Side-chain replacements in a minibinder against an IPExxxVDY family protein

The starting design was a helical minibinder of 89 residues, modeled against an IPExxxVDY family protein from Flavobacteriaceae, or possibly one domain of it. All structures and outcomes described here came from computation, and none was measured.

Target sequence: MLSHKLEFDDIDYYQLVAIHSSMEEYKMAYFLNKHLDLRLKRSHFDLDFNHGEIQALYPLFDFKEPENYRSYYLIKNKFKGSIKKVVSSGSLFIEEDMSSQITYLIPEYKEVDYFLKIEDDTEGEEQSIINKIAFIPQVITTYMVDINQLKSKNNLILD

Starting binder sequence: NYFTEEDEELIAKFLEILKRAEKNGEPVDIEEILNLMQKLDAMVALLIYMIVKEALESGEFDKLQKMSEEELIEKLEEKAEEVEKEDEQ

Modelled complex:
């Protein structure tokens, strides 16, 4: 590719896969590793976002493919947070509960449980990637996201 | 045998972290657990996660902290069989 690929919008040149699955994040990572031949491991950092009164931590797994220099990031889109409350005072109540709220890293995709971000061009591989993920028994749906329509794009800057 | 020697060394370290916290009457050091999870093969990490989650939900974390390494390995192998069964469709 020549020079002037800076003439078009390539600052976020990546593919983004949406995955709807009730699997917990370590199980999701395990099956992606198995079906896509990856080595995702838990990142040193969660994605830390403040949603008003809730500090959300979105789990992140990563893998840098040595031969092609492609990077894979598995990102959980949902965080279930608690707002602690202290109940009561001289009565029968306890302080334990808390109202639970779900926050989203990418709120315009509330049905999505996980994103797989792939940094490097996967042109021509999109259907193969989707087919492999869809073959995982506990995956309900999966599809490629049109990143040009993504409103919360800055939330996926993982550097 | 699901586990390499390296896997078993890391599993033993996981158990050591739990036992140290119990002995000292302290909460488990979450940063130490997270650092360990980053070194684990994804299957071993998943199995440990499943066992911890189960113990916390059942209120039996104390029993987990008191397991021998042999008991923990056996429990992890049982979970491994369950996970492998889920992928067979």
């Amino acid at each position: 590719m020549l020079s002037h690929k800076l003439e078009f919008d390539d600052i976020d040149y990546y593919q983004l896969v949406a995955i709807h699955s009730s699997m917990e994040e370590y199980k999701m990572a395990y099956f992606l590793n198995k079906h896509l031949d990856l080595r995702l491991k838990r990142s040193h950092f969660d994605l830390d976002f403040n949603h008003g009164e809730i500090q959300a931590l979105y789990p992140l797994f990563d893998f840098k493919e040595p031969e092609n220099y492609r990077s894979y990031y598995l990102i959980k889109n949902k965080f279930k947070g608690s707002i602690k409350k202290v109940v009561s005072s001289g009565s029968l109540f306890i302080e334990e509960d808390m109202s639970s709220q779900i926050t989203y890293l990418i709120p315009e995709y509330k049905e999505v449980d996980y994103f797989l971000k792939i940094e490097d061009d996967t042109e021509g591989e999109e259907q193969s990637i989707i087919n492999k993920i869809a073959f995982i028994p506990q995956v309900i749906t999966t599809y490629m996201v049109d990143i040009n329509q993504l409103k919360s794009k800055n939330n996926l800057i993982l550097d | 045998n699901y586990f390499t020697e390296e896997d078993e060394e890391l599993i033993a370290k996981f158990l050591e972290i739990l036992k140290r916290a119990e002995k000292n009457g302290e909460p488990v050091d979450i940063e130490e657990i997270l650092n360990l999870m980053q070194k684990l093969d994804a299957m071993v990490a998943l199995l440990i996660y499943m066992i911890v989650k189960e113990a916390l939900e059942s209120g039996e974390f104390d029993k987990l902290q008191k397991m021998s390494e042999e008991e923990l390995i056996e429990k992890l192998e049982e979970k491994a069989e369950e996970v492998e069964k889920e992928d067979e469709q």

The binder lay across a target helix running from E25 to H35 and reached the loops nearby. Binder M37, in helix 2, and M43, A45, L46 and Y49, in helix 3, gathered around target Y26 and Y30, while binder K53 paired with target E24. Binder Q38 met the target loop at R42, S43 and H44. From helix 5, binder V83 rested on target Y30 and F31, and the acidic E84, E86 and D87 faced target K27 and K34. Each new design was made from, and compared with, the best one so far, called the template.

1. The replacement K39->E reversed the charge of a helix 2 residue that only grazed target K41. It was computed to be favorable, and the design became the template. The glutamate made no closer contact than the lysine had. A plausible inference is that removing a positive charge eased repulsion from the target loop carrying K41 and R42.

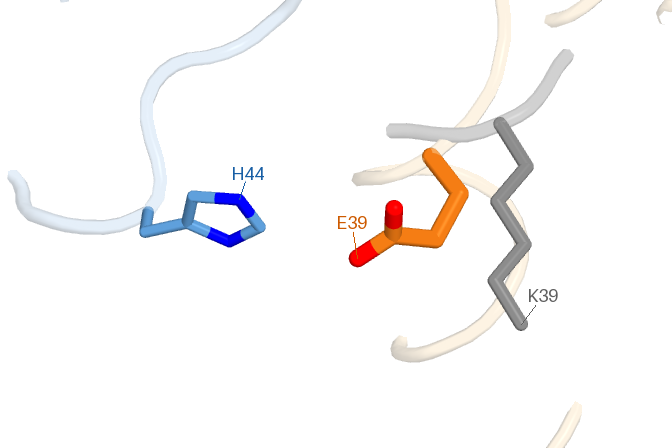
K39->E near target H44, with the old side chain in gray, the new one in orange and the target in blue. In every panel, a dashed line is a polar contact in that particular model; some don't hold up in repeat predictions, and the text doesn't count them.

2. In helix 3, M43->A shortened a side chain that lay against target Y30. The replacement was predicted to be tolerated, with no clear gain, and the template was kept. The binder shifted its pose and alanine still touched Y30, suggesting that this contact did not require a long side chain.

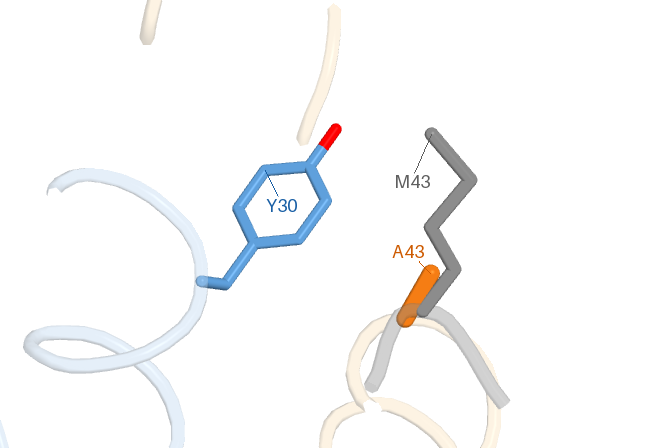
M43->A beside target Y30, with the old binder laid onto the new pose.

3. Binder L46, also in helix 3, sat against target Y26, K27 and Y30. The design carrying L46->W was inferior by the score and was set aside. Tryptophan reached the same residues, and binder D7 and D41 gained contacts around target R39 and N33. However, binder E86 lost its hydrogen bond to target Q138, and D87 its packing against target K34 and H35. The rigid, bulky ring may have been accommodated at the expense of helix 5.

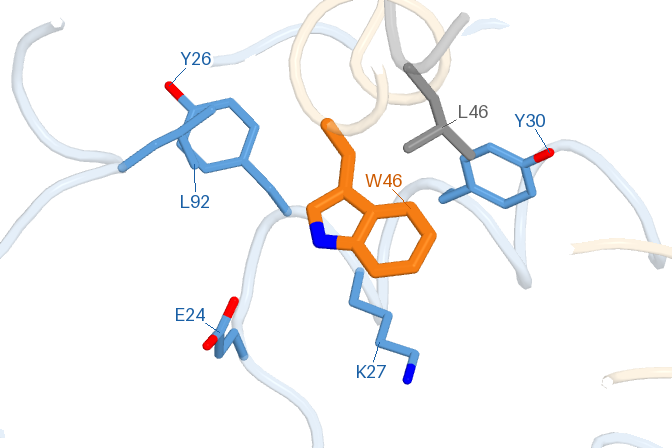
L46->W among target E24, Y26, K27, Y30 and L92.

4. E6->D trimmed an acidic residue of helix 1 that had no lasting contact with the target. Predicted binding was essentially unchanged, and the template stood. Aspartate likewise stayed clear of the target, so there was little for the shorter chain to affect.

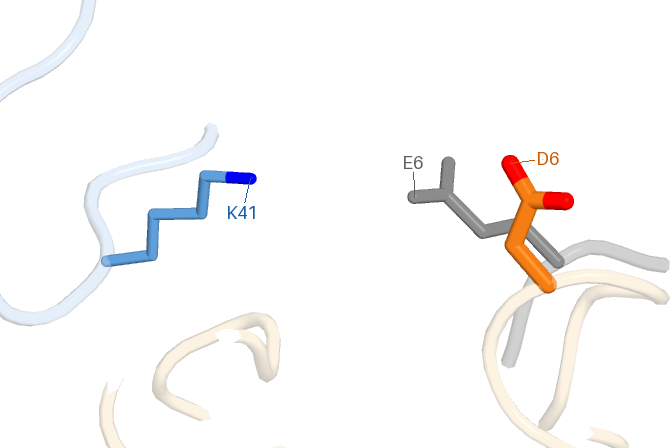
E6->D, shown with target K41.

5. Three replacements were combined in D41->E/E84->L/D87->P. Binder D41, in a loop, brushed target N33 and R39 to K41. In helix 5, E84 hydrogen-bonded to target Y30, D87 lay against target F31, K34 and H35 and hydrogen-bonded to H35, and both formed salt bridges with K34. The combination was predicted to be severely damaging and was dropped. No reliable placement of the binder emerged, so new contacts could not be assigned. Removing both acidic partners of K34 and putting proline into a helix were plausible causes, though their effects could not be separated.

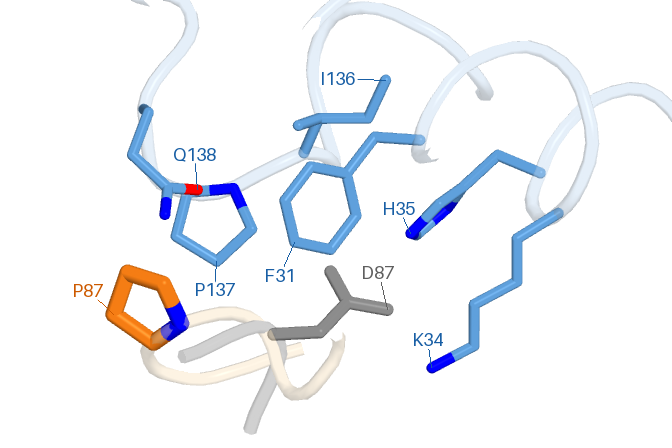
D87->P near target F31, K34, H35 and P137, with the variant laid onto the earlier design's pose.

6. D87->E lengthened the aspartate beside target F31, K34 and H35 by one methylene group. This was predicted to diminish binding, and aspartate was retained. Glutamate preserved the salt bridge to K34 and the hydrogen bond to H35, but its packing moved from those residues to target P137, while still including F31. Charge alone was apparently insufficient, and the shorter side chain seemed to fit the end of the target helix more closely.

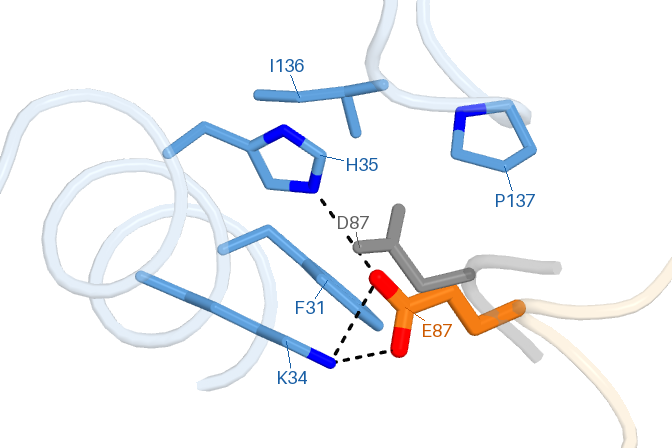
D87->E with target F31, K34, H35, I136 and P137.

7. The binder loop between helices 2 and 3 received L40->M, at a position that made only glancing contact with target K41. The design was superior by the score and became the template. Methionine remained just as peripheral as leucine, and the contacts did not explain the gain.

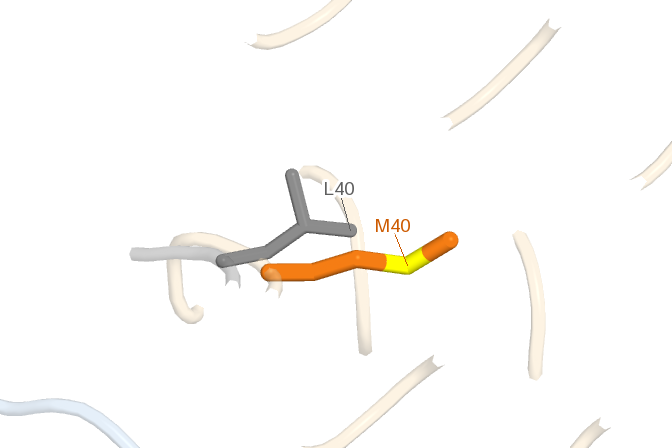
L40->M, with no target residue close enough to be drawn.

8. E86->D shortened a helix 5 residue that formed a salt bridge with target K27 and a hydrogen bond with target Q138. The replacement was computed to be unfavorable and was not kept. Aspartate lay against K27 and maintained the salt bridge, but the bond to Q138 disappeared. The extra reach of glutamate probably allowed it to serve both partners.

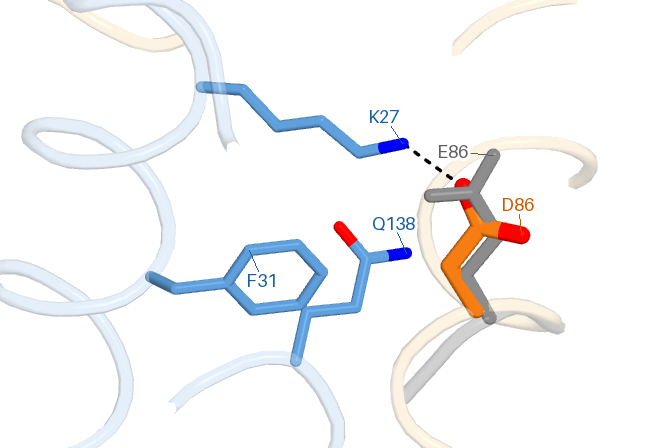
E86->D with target K27, F31 and Q138.

9. Binder M37, in helix 2, rested on the ring of target Y26. M37->K was predicted to be damaging, so methionine stayed. Lysine hardly reached Y26, and binder Y49 lost contact with target E24, although binder E84 gained packing against target K34. Despite its similar length, lysine ends in a charge that prefers water, which likely made it a poorer cover for the ring.

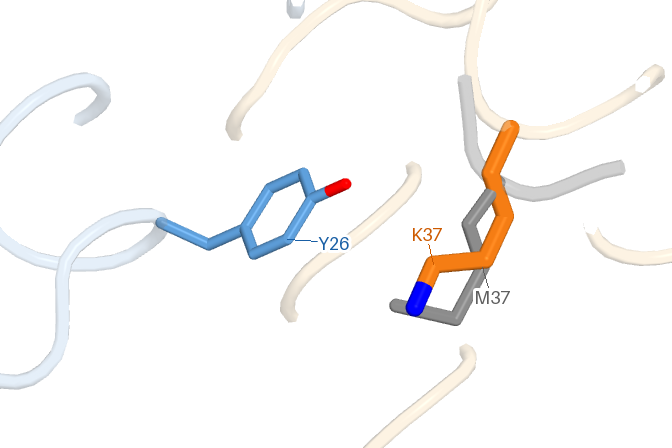
M37->K beside target Y26.

10. L46->M placed an unbranched side chain at the helix 3 position contacting target Y26, K27 and Y30. It was predicted to boost binding and was carried into the template. Methionine kept all these partners, and its flexibility may have let it settle between them better than leucine or tryptophan. Binder E84 lost its hydrogen bond to target Y30 and its salt bridge to K34, which suggested that these interactions were dispensable.

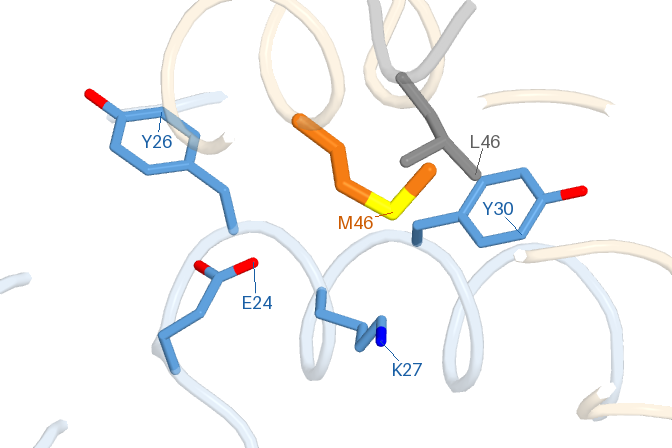
L46->M among target E24, Y26, K27 and Y30.

11. In M46->I/V52->F/E86->R, the original binder residues were the methionine against target Y26, K27 and Y30, a helix 3 valine away from the target, and the glutamate linking target K27 and Q138. The design was markedly inferior by the score and was discarded. The pose moved, isoleucine traded K27 for target A29, phenylalanine found no partner, and arginine brought its positive charge close to K27. Binder M37 and A45 came off target Y26, despite new contacts around target R39 and K41. Repulsion and the disturbed packing may both have contributed.

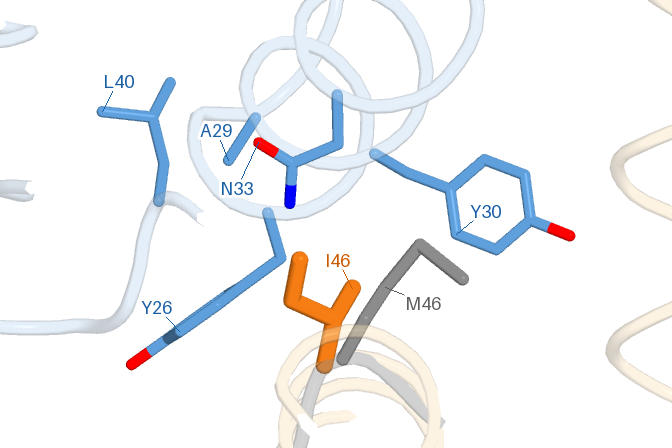
M46->I with target Y26, A29, Y30, N33 and L40, the old binder laid onto the new pose.

12. Near the end of helix 5, E88->Y put an aromatic ring where glutamate had no persistent target contact. It was computed to be neutral and was not adopted. Tyrosine lay against target F135 and P137, but this added packing at the rim evidently brought little benefit.

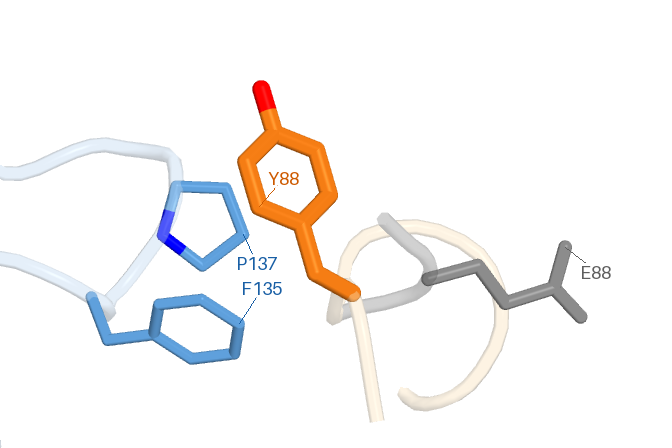
E88->Y beside target F135 and P137.

13. P27->D altered a binder loop residue that did not regularly meet the target. The score hardly moved, leaving the template in place. Aspartate touched target V87 and S88, and binder Y49 reached target F93. Here too, a wider footprint gave no predicted advantage.

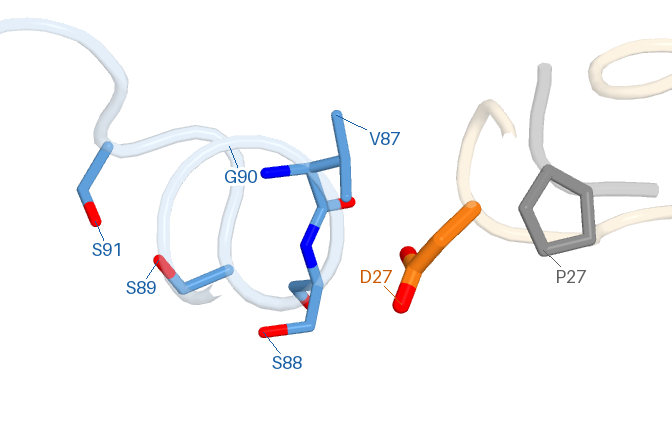
P27->D near the target segment from V87 to S91.

14. L34->Y/M40->R/E86->D changed a helix 2 leucine with no stable target contact, the loop methionine skimming target K41, and the partner of target K27 and Q138. Together they were predicted to diminish binding greatly, and none was kept. Tyrosine met target R42 and binder E39 met target H44, while arginine stayed at the fringe of K41. Aspartate again held K27 without Q138, and binder M37 lost target Y26. E86->D had been unfavorable alone, and a new positive charge near the basic target loop may have added to the cost.

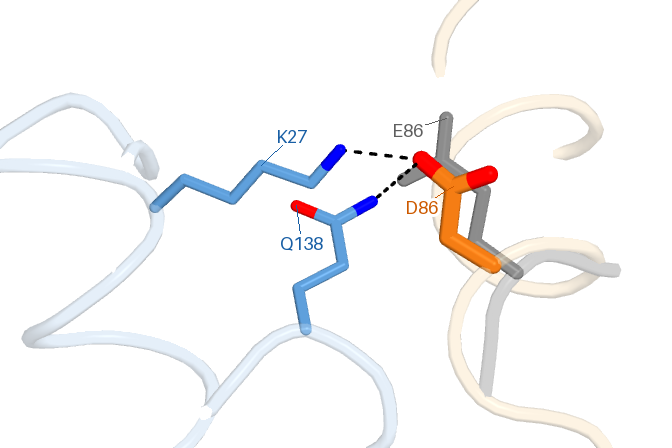
E86->D with target K27 and Q138.

15. L34->E/Q38->R/A42->I spanned helices 2 and 3. Binder L34 had no settled contact, Q38 lay against target H44, and A42 only approached target Y30, N33 and L40. The combination was predicted to be highly advantageous and became the template. In a shifted pose, isoleucine packed against target Y26, A29, Y30, K41 and F61, apparently filling a largely hydrophobic space that alanine had left open. Arginine lay along target R42 and H44, hydrogen-bonded to the S43 backbone and formed a salt bridge with target D46, which may have offset the like charge of R42. Glutamate remained clear of the target. The new contacts pointed to positions 38 and 42, but neither replacement was tested alone.

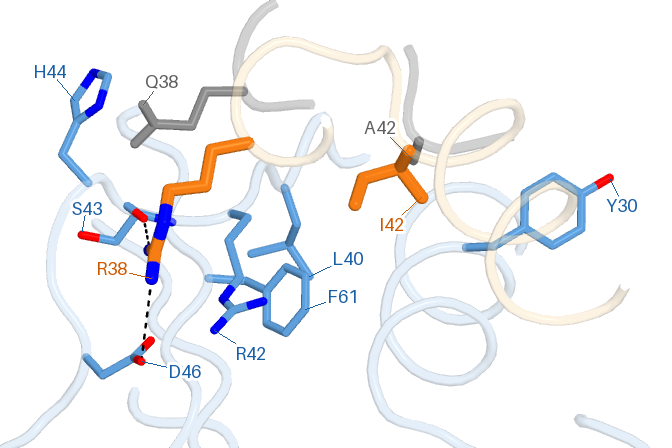
Q38->R and A42->I with target Y30, L40, R42, S43, H44, D46 and F61.

16. E34->D/E39->Y/M40->E involved binder E34, which had no target partner, E39, whose backbone now hydrogen-bonded to target K41, and M40, at the edge of K41. The set was predicted to be tolerated without improving on the template, which was retained. Aspartate formed a salt bridge with target R42, tyrosine lay against H44 and made a backbone-to-backbone hydrogen bond with R42, and glutamate stayed marginal. Binder R38 also bonded to the H44 backbone. This edge seemed to accept several arrangements, although opposing effects could have canceled.

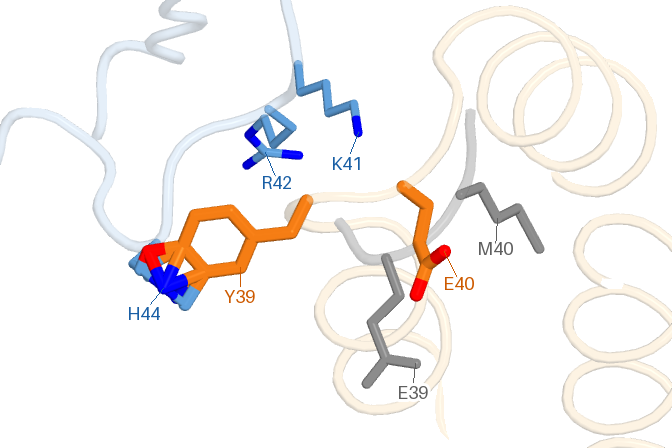
E39->Y and M40->E near target K41, R42 and H44.

17. Binder V83, in helix 5, contacted target Y30 and F31. V83->A was computed to be neither favorable nor unfavorable, and valine was kept. Alanine scarcely reached either ring, implying that this packing contributed little.

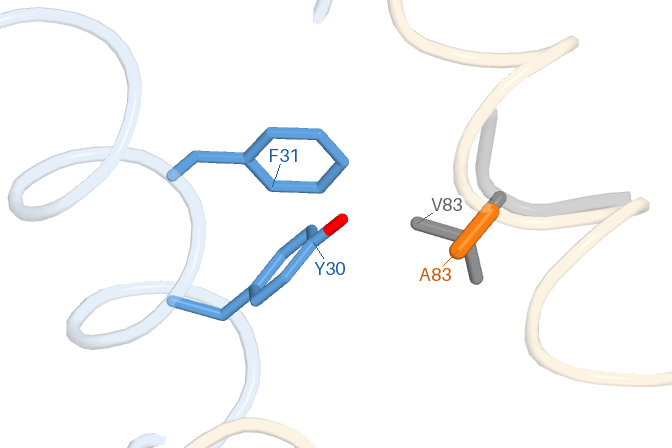
V83->A beside target Y30 and F31.

18. A45->M/Y49->F/D87->P replaced two helix 3 residues on target Y26, of which Y49 also touched target E24, along with the aspartate engaging target F31, K34 and H35. The design was computed to be strongly unfavorable and was rejected. Methionine kept Y26 and added target R42, and phenylalanine kept the partners of tyrosine. Proline lost the salt bridge and hydrogen bond, only brushing K34 and P137. Binder I42 also left target Y26, V83 left F31, and E86 lost its salt bridge to K27. Proline was a likely contributor, as in design 5, but was never isolated, and crowding by methionine could not be excluded.

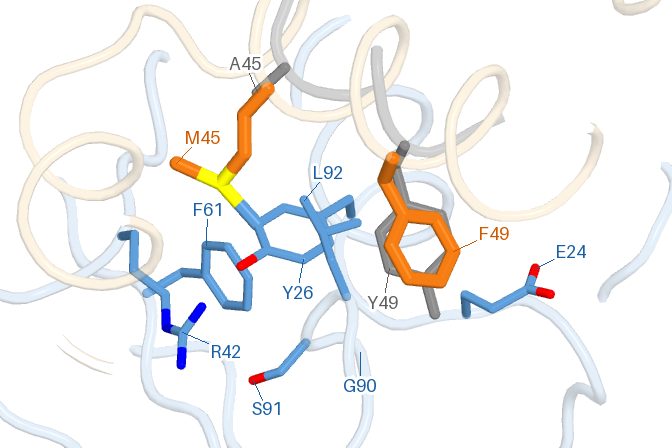
Y49->F and A45->M with target E24, Y26, R42, F61 and L92.

The best design overall was design 15, which carried L34->E/Q38->R/K39->E/L40->M/A42->I/L46->M. It was far superior to the start by the score, and its interface was predicted with confidence.

Final binder sequence: NYFTEEDEELIAKFLEILKRAEKNGEPVDIEEIENLMREMDIMVAMLIYMIVKEALESGEFDKLQKMSEEELIEKLEEKAEEVEKEDEQ

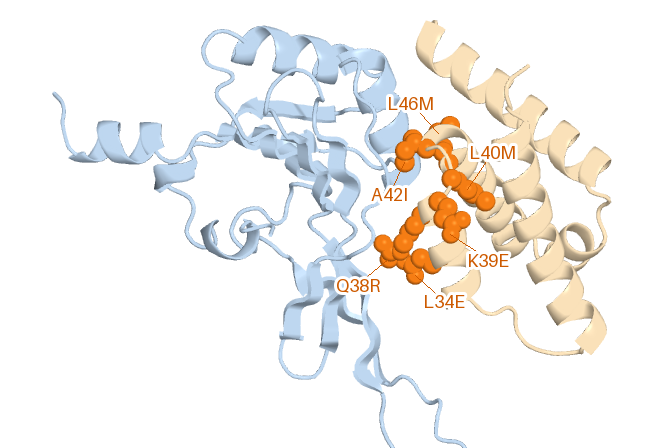
The final complex, with the target in pale blue, the binder in pale orange and the side chains that differ from the start as orange spheres.

Overall, the predictions favored a binder that covered target Y26 and Y30 with medium-sized hydrophobic side chains: methionine at binder positions 37 and 46 and, within a combined change, isoleucine at 42. Binder A45 and Y49 completed this patch, with K53 pairing with target E24. In helix 5, they favored acids of particular lengths, glutamate at 86 for target K27 and Q138, and aspartate at 87 for target K34 and H35. At the target loop, the preferred design had arginine at 38 reaching target D46, glutamate at 39 and methionine at 40, though the last two appeared more open to change. Binder positions 43 and 83 accepted alanine, and extra rim contacts from 27 or 88 offered no computed benefit. The predictions argued against lysine at 37, tryptophan at 46 and exchanging glutamate and aspartate at 86 or 87. On the less direct evidence of combined replacements, they also disfavored a positive charge facing target K27 and proline at binder position 87.